# Design review: a minibinder for a bacteriocin-protection protein

## The starting design and how it sits

The starting design is a 65-residue minibinder with three helices, and its target is a bacterial bacteriocin-protection protein. The structures and binding effects described here may be plausible, but all are computed and none is measured.

Target sequence: MMVNKIMFRNRNEWRRWLQEHHNTESEIWLVYYKAHVSKESIRYAEAVEEALCFGWIDSQVRRIDDEKFMQRYTPRKEDSNWSASNKARVQKLIRQGMMTPAGLEKIKIAKRNKSWDRLTEIESEMRIPDDLAAAFSANPTAMENYNNLAPSHKKQYLWWLKSAKRASTRQTRIREIIARLEANIKPG

Starting binder sequence: MEEFKGIENLSDEEKKKKFDKVIREVAKMPGYELLLEKYYDKILEYYGPDIAEKYKRRVNEYLSR

The two are predicted to dock like this:
């Protein structure tokens, strides 16, 4: 079955399509020449930027032949997570005055529903600090019992440790966490 | 893209070795996660999705260690 696909010569042609169709169409496949081929088409990096300006996003990439590939573009779903690369791209595009209201609205929605920072927050909240990791290395039973905890319980221990402002308080909390985990006691 | 010139002509094993070398060097730099993503974009743009997917697999393997 054929998909709707178009090869644009440059980013301005793609931008004009987006201006006319971004709020009425649900997908398009952009065709690119590989950059080592001496034939002109829009560049992938430019196409991704223009899509973000209108609240659209790239996804699936497929080979066409030795010289060409194509990539699917759709409106960004409101609950999708934002990659570091796309955050950097929109920051640049805002500085350059290229973002449209449609693109800015997608960012606003992502900040409101917390999907803008979700990946960074998850990684930061679950990271075991070096000093606690060292204590776990010295106590394999505590480590095993920690690993068996539900994520919410792991986060409670990590948050409790993170909230200590003084080094002496932090060391006392590390010792208490280890003792509780040796006894297989949940936080709280 | 000087690091990857001619990569389309390399065997799968040679590609793997070249990708692993570049990934290790990039991983020494501050902000390396964003740099690894930029390399994916450049490889995709120059050489297409098949080679870019092989690179992505090597990145994922490196980061999962």
């Amino acid at each position: 079955m054929m998909v709707n696909k178009i090869m644009f010569r440059n980013r301005n042609e793609w931008r004009r399509w987006l201006q006319e169709h971004h709020n009425t169409e649900s997908e398009i496949w952009l065709v690119y020449y590989k950059a080592h081929v001496s034939k002109e088409s829009i560049r992938y990096a430019e196409a991704v930027e223009e899509a973000l300006c209108f609240g659209w996003i790239d996804s699936q990439v497929r080979r066409i032949d030795d010289e060409k590939f194509m990539q699917r573009y759709t409106p960004r779903k409101e609950d999708s997570n934002w990659s570091a690369s796309n955050k950097a791209r929109v920051q640049k595009l805002i500085r350059q005055g290229m973002m449209t209201p449609a693109g800015l609205e997608k960012i606003k929605i992502a900040k409101r529903n917390k999907s803008w920072d979700r990946l960074t927050e998850i990684e930061s909240e679950m990271r075991i600090p070096d000093d606690l990791a060292a204590a776990f290395s010295a106590n394999p039973t505590a480590m095993e019992n920690y690993n068996n905890l539900a994520p919410s319980h792991k986060k409670q221990y990590l948050w409790w440790l993170k909230s200590a402002k003084r080094a002496s308080t932090r060391q006392t909390r590390i010792r208490e966490i280890i003792a509780r985990l040796e006894a297989n006691i949940k936080p709280g | 893209m000087e690091e990857f010139k001619g990569i389309e002509n390399l065997s799968d094993e040679e590609k793997k070795k070249k990708f692993d070398k570049v990934i290790r060097e990039v991983a020494k730099m501050p902000g390396y996660e964003l740099l690894l993503e930029k390399y994916y974009d450049k490889i995709l743009e120059y050489y297409g999705p098949d080679i870019a997917e092989k690179y992505k697999r090597r990145v994922n393997e490196y980061l999962s260690r």

The binder meets the target mainly through helix 2. Binder L34 rests against target S85, and binder E37 hydrogen bonds to the same serine. A turn later, binder D41 lies against target Y44 and forms a salt bridge with target R89. Binder L44 and P49, the latter in helix 3, cover a largely nonpolar patch: both touch target V61 and F69, while the leucine also reaches Y44 and the proline R63.

At the end of helix 2, binder E45 makes a backbone-to-backbone hydrogen bond with target A35 and lies against target R43 and Y44. Binder Y46 and Y47 contact target A35 and H36, respectively. Each variant below is made from the current lead and compared with it.

## The outer loops and the middle of helix 2

With N9->K, predicted affinity rises. Binder position 9 lies in a loop, and neither asparagine nor lysine keeps a steady contact with the target there. The mutation adds a positive charge, but the contacts do not explain the gain. This variant becomes the current lead.

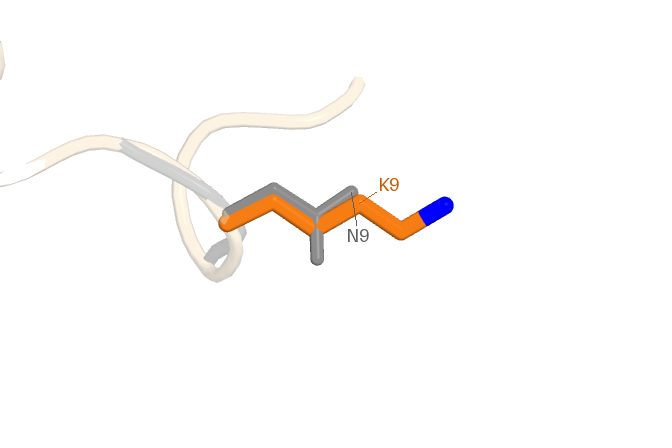
N9->K with the old binder laid onto the new pose, the old side chain gray and the new one orange; target residues, blue in these close-ups, are too distant to be drawn. Throughout, dashed lines are the polar contacts of just the one model drawn; the discussion ignores those that don't recur across predictions.

The variant E37->H/D41->I/L63->K lowers predicted affinity. Binder E37 hydrogen bonds to target S85, whereas histidine only grazes it. Isoleucine at 41 still lies against target Y44, but it has no charge with which to keep the salt bridge to R89. In helix 3, lysine at 63 gives up the leucine's contact with target P151, and binder L34 also loses touch with target A84. Removing two acids that have polar partners is a plausible cause, although the three mutations cannot be separated. The lead is unchanged.

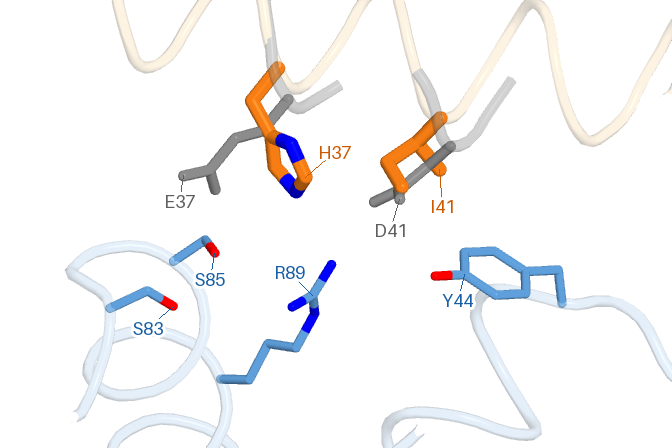
D41->I and E37->H, shown with target Y44, S83, S85 and R89.

Predicted affinity rises for A27->L/M29->K. Binder A27, in helix 1, has a backbone hydrogen bond to target K154 in the lead, while the leucine has no lasting contact. Position 29, in the following loop, has none as either methionine or lysine, and binder L63 comes away from target P151. These losses do not account for an improvement, which may instead arise within the binder. Both mutations join N9->K in the current lead.

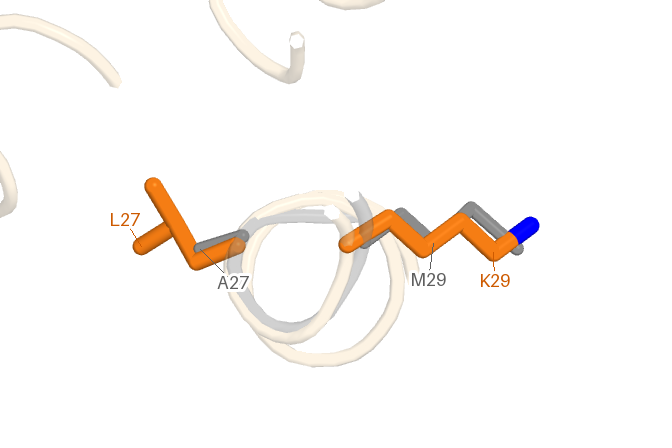
A27->L and M29->K with the old binder laid onto the new pose and no target residue near enough to draw.

## The two ends of helix 2

E33->F/E45->M/Y47->Q brings a large fall in predicted affinity. Near the start of the helix, phenylalanine at 33 reaches target I122 and E123, where the glutamate has no steady partner. The pose shifts, bringing binder G31 to target E123, binder Y32 to target M126 and binder P49 to target R62.

The other end of the helix gives up several contacts. Methionine at 45 keeps the backbone bond to target A35 and touches Y44 and F69, but loses the glutamate's contact with R43 and its hydrogen bond to the target A45 backbone. Glutamine at 47 leaves target H36 and only brushes K34. The backbone bond from binder Y46 to target H36 and the salt bridge from binder D50 to target R63 also disappear. These losses seem to outweigh the new contacts, and the variant is dropped.

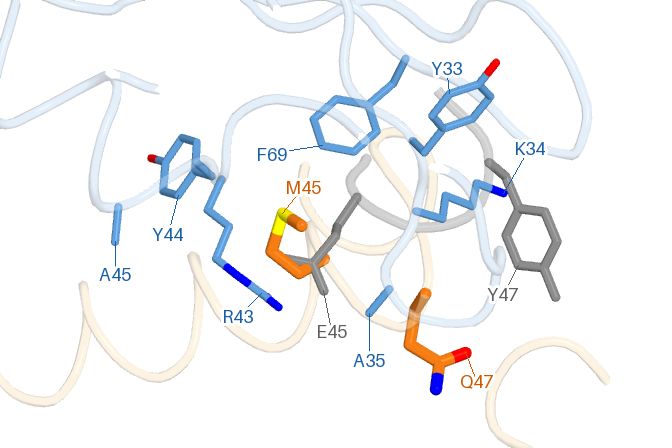
E45->M and Y47->Q among target Y33, K34, A35, R43, Y44, A45 and F69.

Y32->F leaves predicted affinity about level. The mutation removes a hydroxyl from an aromatic ring early in helix 2, and neither ring is in steady contact with the target. The hydroxyl appears to contribute little in this pose, and the lead keeps its tyrosine.

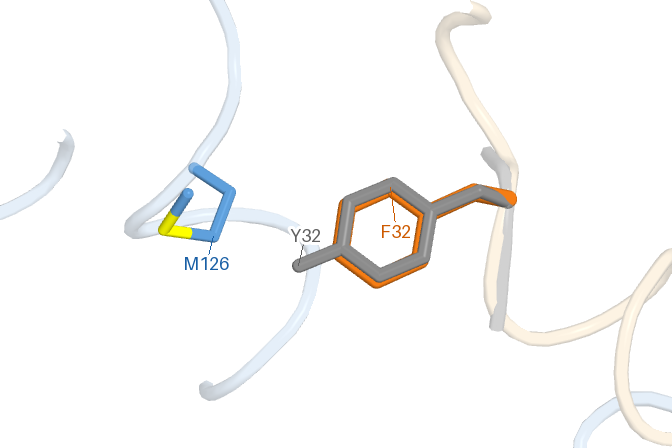
Y32->F near target M126, with the old binder laid onto the new pose.

For E45->I, predicted affinity falls. Isoleucine keeps the backbone bond to target A35 and sits against A35 and Y44, but it loses the R43 contact and the hydrogen bond to target A45. The pose shifts, and although binder P49 gains target R62, binder Y46 loses its bond to target H36, Y47 leaves that histidine, and the salt bridge from binder D50 breaks. A branched, nonpolar side chain cannot accept a hydrogen bond as a carboxylate does, which may unsettle this whole corner. E45 stays.

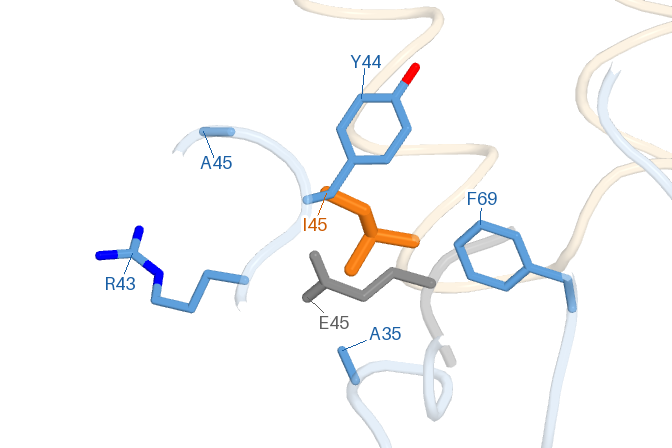
E45->I beside target A35, R43, Y44, A45 and F69.

Predicted affinity falls sharply with E8->D/E33->F/L44->Q. The shorter acid at loop position 8 loses contact with target H36, and phenylalanine at 33 only skims target E123. Binder L44 spans target Y44, V61 and F69, but glutamine retains V61 alone. Binder E45 and Y46 also lose their hydrogen bonds to target A45 and H36. A polar amide is a poor match for two aromatic rings and a valine, so L44->Q is a likely contributor, though it is not tested alone. None of the three is kept.

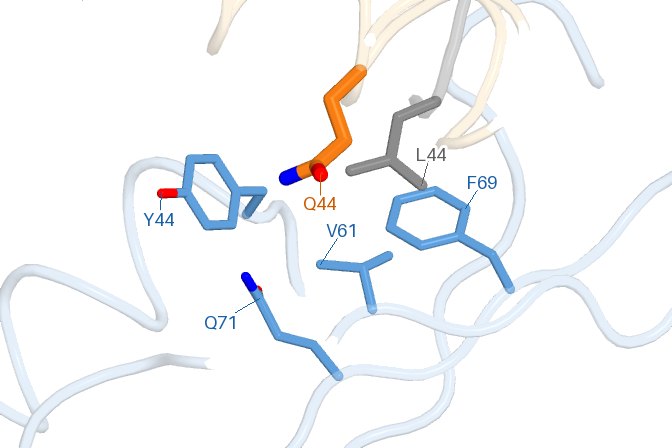
L44->Q facing target Y44, V61, F69 and Q71.

## The region around target A35, H36 and R43

On its own, E8->D makes little difference to predicted affinity. Aspartate keeps the charge but is one methylene shorter, and the contact with target H36 fades to a light touch. That contact therefore seems dispensable, which points to the other two mutations, or to the combination, as the source of the previous variant's loss. The lead retains E8.

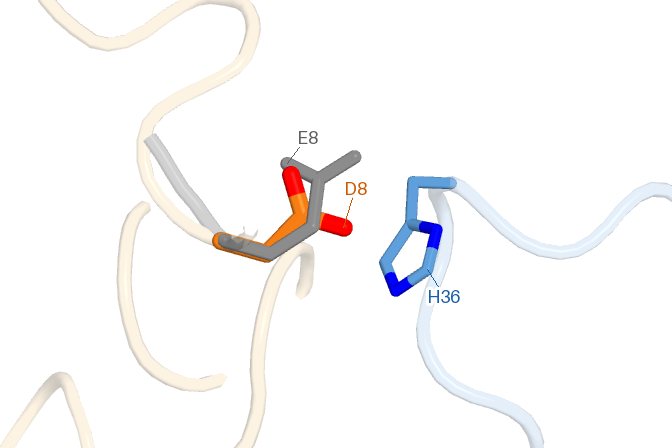
E8->D next to target H36, with the old binder laid onto the new pose.

E45->H makes predicted affinity fall. Histidine preserves the backbone bond to target A35, lies against target Y32, R43 and F69, and hydrogen bonds to the backbones of target Y33 and Y44 instead of A45. The pose shifts, putting binder E33 against target A84 and binder L34 against target A88 and R89. Meanwhile binder D41 loses its salt bridge, binder L44 leaves target V61, and binder Y46 loses its bond to target H36. The ring finds partners of its own, apparently at the expense of contacts along the helix, and it is not adopted.

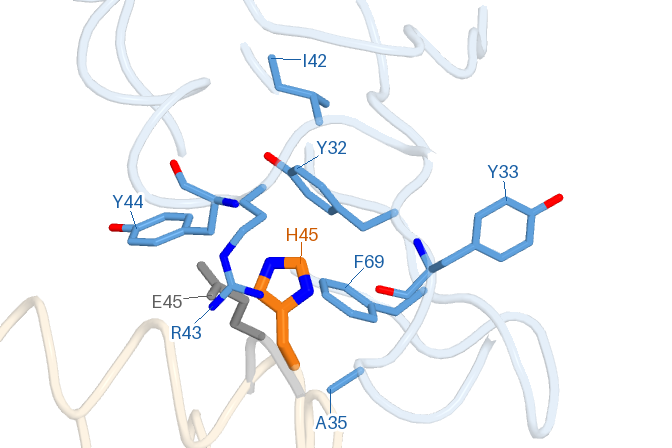
E45->H surrounded by target Y32, Y33, A35, I42, R43, Y44 and F69.

The fall in predicted affinity is large for E45->Q. Glutamine has nearly the shape of glutamate without the charge. It keeps the A35 backbone bond and the R43 contact, but like histidine it bonds to the backbones of target Y33 and Y44 rather than A45. Binder Y46 loses its bond to target H36, Y47 loses its contact there, and binder D50 parts from target R63.

Nonpolar, aromatic and amide replacements all fare worse than E45, which remains in the lead. A reasonable inference is that this spot, beside an arginine and backbone hydrogen-bond donors, prefers a negative charge. The contacts do not show why the closest mimic costs more than isoleucine or histidine.

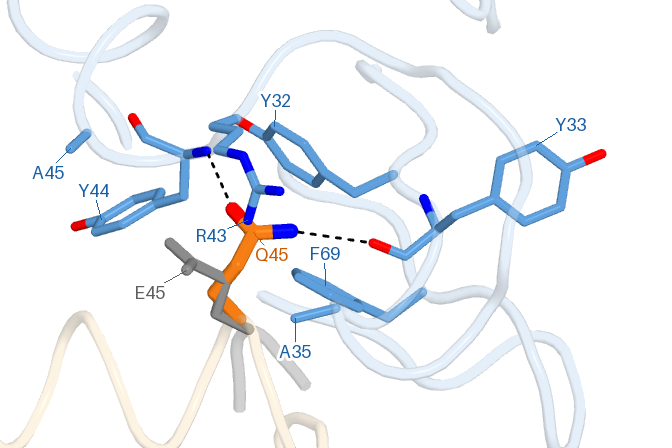
E45->Q with target Y32, Y33, A35, R43, Y44, A45 and F69.

## Helix 3 and the turns flanking helix 2

With Y32->W/Y46->F/P49->K, predicted affinity falls steeply. The variant cannot be placed on the target with confidence, so its contacts are unknown. In the lead, binder Y32 has no steady partner, Y46 rests on target A35 and bonds through its backbone to A35 and H36, and P49 sits on target V61, R63 and F69. Replacing that compact ring with a flexible, positive side chain near an arginine could harm both the fit and the start of helix 3. The other two mutations may share responsibility, and all three are discarded.

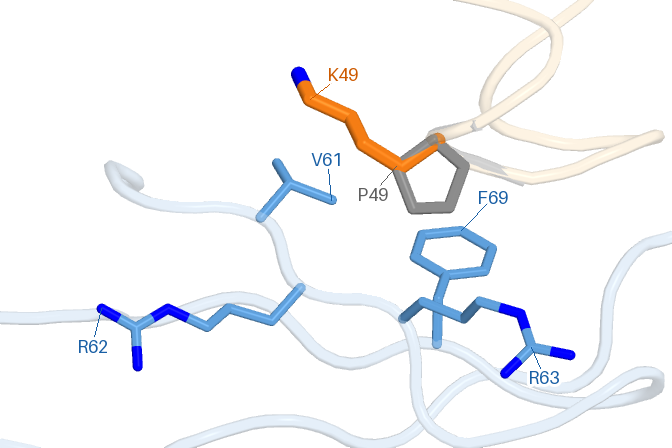
P49->K near target V61, R62, R63 and F69, with the variant laid onto the earlier design's pose.

P30->A/L63->F produces a large drop in predicted affinity. Again no reliable pose emerges, although neither original residue is in steady contact with the target in the lead. The contacts thus offer no explanation. Alanine might loosen the loop before helix 2, or phenylalanine might disturb how helix 3 sits in the fold. The lead keeps P30 and L63.

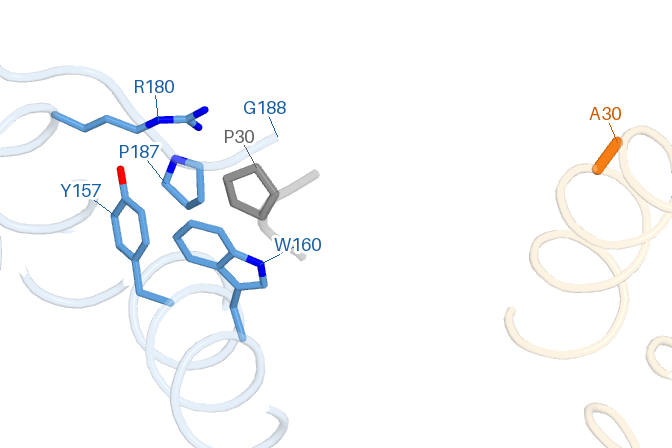
P30->A with target Y157, W160, R180, P187 and G188, the variant laid onto the earlier design's pose.

Predicted affinity falls with Y47->L. The binder's tyrosine lies against target H36, whereas leucine has no steady contact and the binder takes a different pose. A broad aromatic ring may suit the histidine better, or it may help hold the end of helix 2 in shape. Y47 is retained.

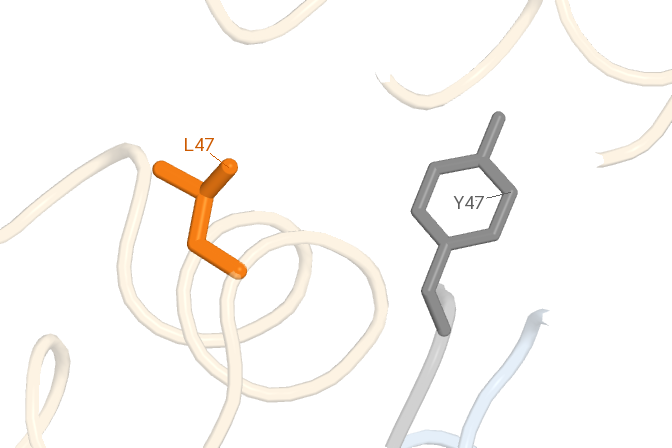
Y47->L with the old binder laid onto the new pose; no target residue lies close enough to be drawn.

K29->L has no clear effect on predicted affinity. Neither side chain engages the target steadily from this loop. Since a charged and a nonpolar residue do about equally well, the lysine's charge is probably not what drives the earlier gain from A27->L/M29->K. The lead continues with K29.

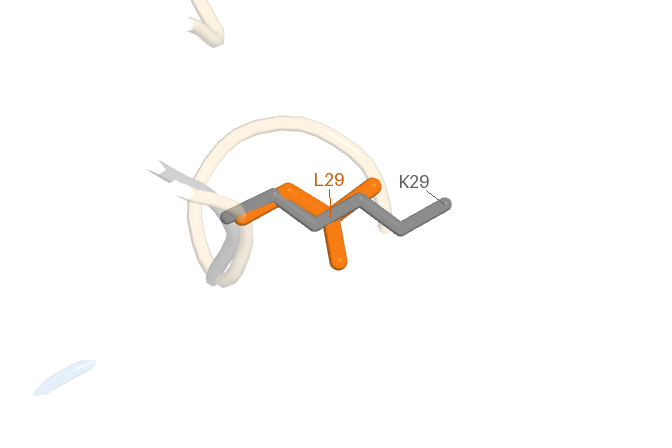
K29->L, the old binder laid onto the new pose, with no target residue within drawing range.

## The surface around target L119 to R127

For Y32->F/E33->L/E53->L, predicted affinity rises. None of the three original residues has a steady target contact, and all three replacements do. The pose shifts so that binder F32 lies against target E123, M126 and R127 and makes a backbone hydrogen bond to E123. Binder L33 settles on target T120, I122 and E123, while binder L53, in helix 3, reaches target V61. Binder G31 gains a backbone bond to target E123, and binder E37 now touches target A84 and bonds to its backbone.

In exchange, binder E45 loses its bond to target A45, Y46 its bond to target H36, and Y47 its contact with that histidine. Those interactions seem expendable when enough is gained elsewhere. Replacing two acids with leucines plausibly helps cover nonpolar surface and removes a negative charge near target E123. Y32->F is neutral alone, so the gain likely needs at least one leucine, but the individual shares are unknown. All three enter the current lead.

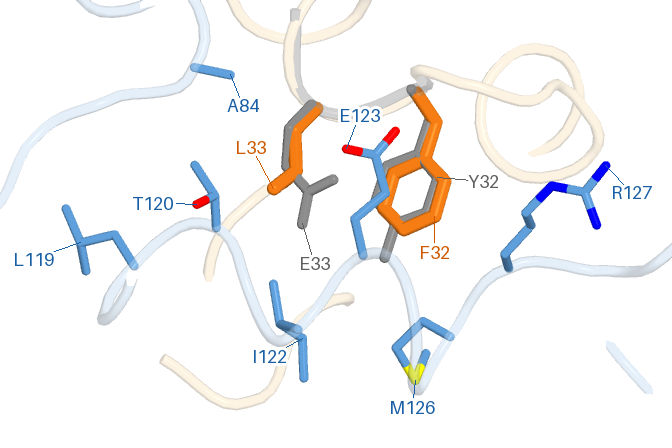
E33->L and Y32->F with target A84, L119, T120, I122, E123, M126 and R127, the old binder laid onto the new pose.

R65->E causes predicted affinity to fall. The binder's C-terminal arginine hydrogen bonds to the backbone of target L119, while glutamate makes only glancing contact with target A150, P151 and S152. Arginine can donate a hydrogen bond to a backbone carbonyl and glutamate cannot, which, together with the charge reversal, may explain the loss. R65 stays.

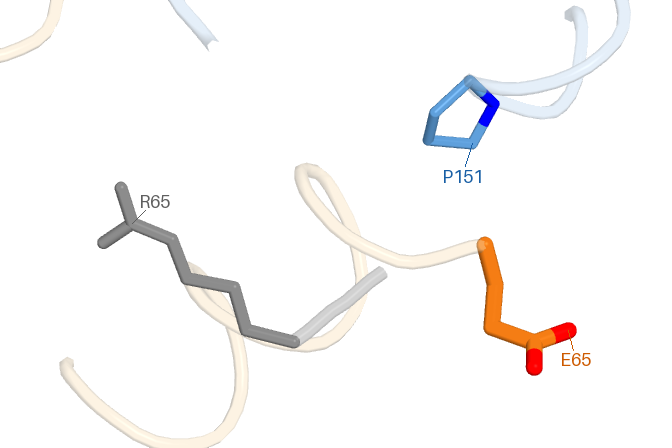
R65->E near target P151, with the old binder laid onto the new pose.

Predicted affinity holds roughly steady with E8->D/L35->E. Neither loop position 8 nor position 35 in helix 2 has a steady target contact before or after. The interface appears indifferent to these mutations, and the lead stands.

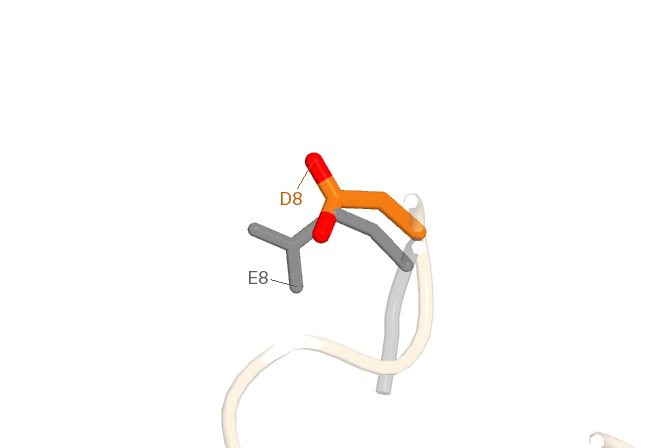
E8->D, with no target residue near enough to appear.

## What this target wants from a binder

The best design carries N9->K/A27->L/M29->K/Y32->F/E33->L/E53->L. Its predicted affinity is far above that of the start, and its interface is modelled with confidence.

Final binder sequence: MEEFKGIEKLSDEEKKKKFDKVIREVLKKPGFLLLLEKYYDKILEYYGPDIALKYKRRVNEYLSR

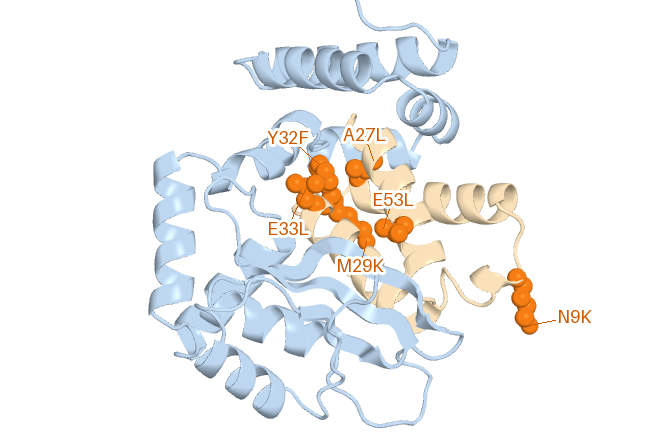
The whole final complex, with the target pale blue, the binder pale orange and the side chains that differ from the start as orange spheres.

The predictions favor a helix 2 with nonpolar anchors near both ends. At its start, binder F32 and L33 cover the target surface from T120 to R127, and binder L34 rests on target A84 and S85. Farther along, binder L44, P49 and L53 gather around target V61, with the first two also on F69. The evidence for most of these comes from contacts and combined mutations.

Among the polar positions, the predictions favor acids at binder 37 and 41, facing target S85 and R89, and most clearly glutamate at binder 45. They also prefer arginine to glutamate at 65 and, in the pose tested, tyrosine to leucine at 47. Binder R24 adds a salt bridge to target E144, though its value is untested. Positions 8, 29 and 35 tolerate the changes tried, and K9 helps without a visible partner.

The predictions argue against removing the charge at 45 and, less directly, against a polar residue at 44, phenylalanine at 33 or the loss of either proline at 30 or 49, all seen only in combinations that fare far worse. New contacts at one position are not favored by themselves, since they can come at the cost of those along the rest of helix 2.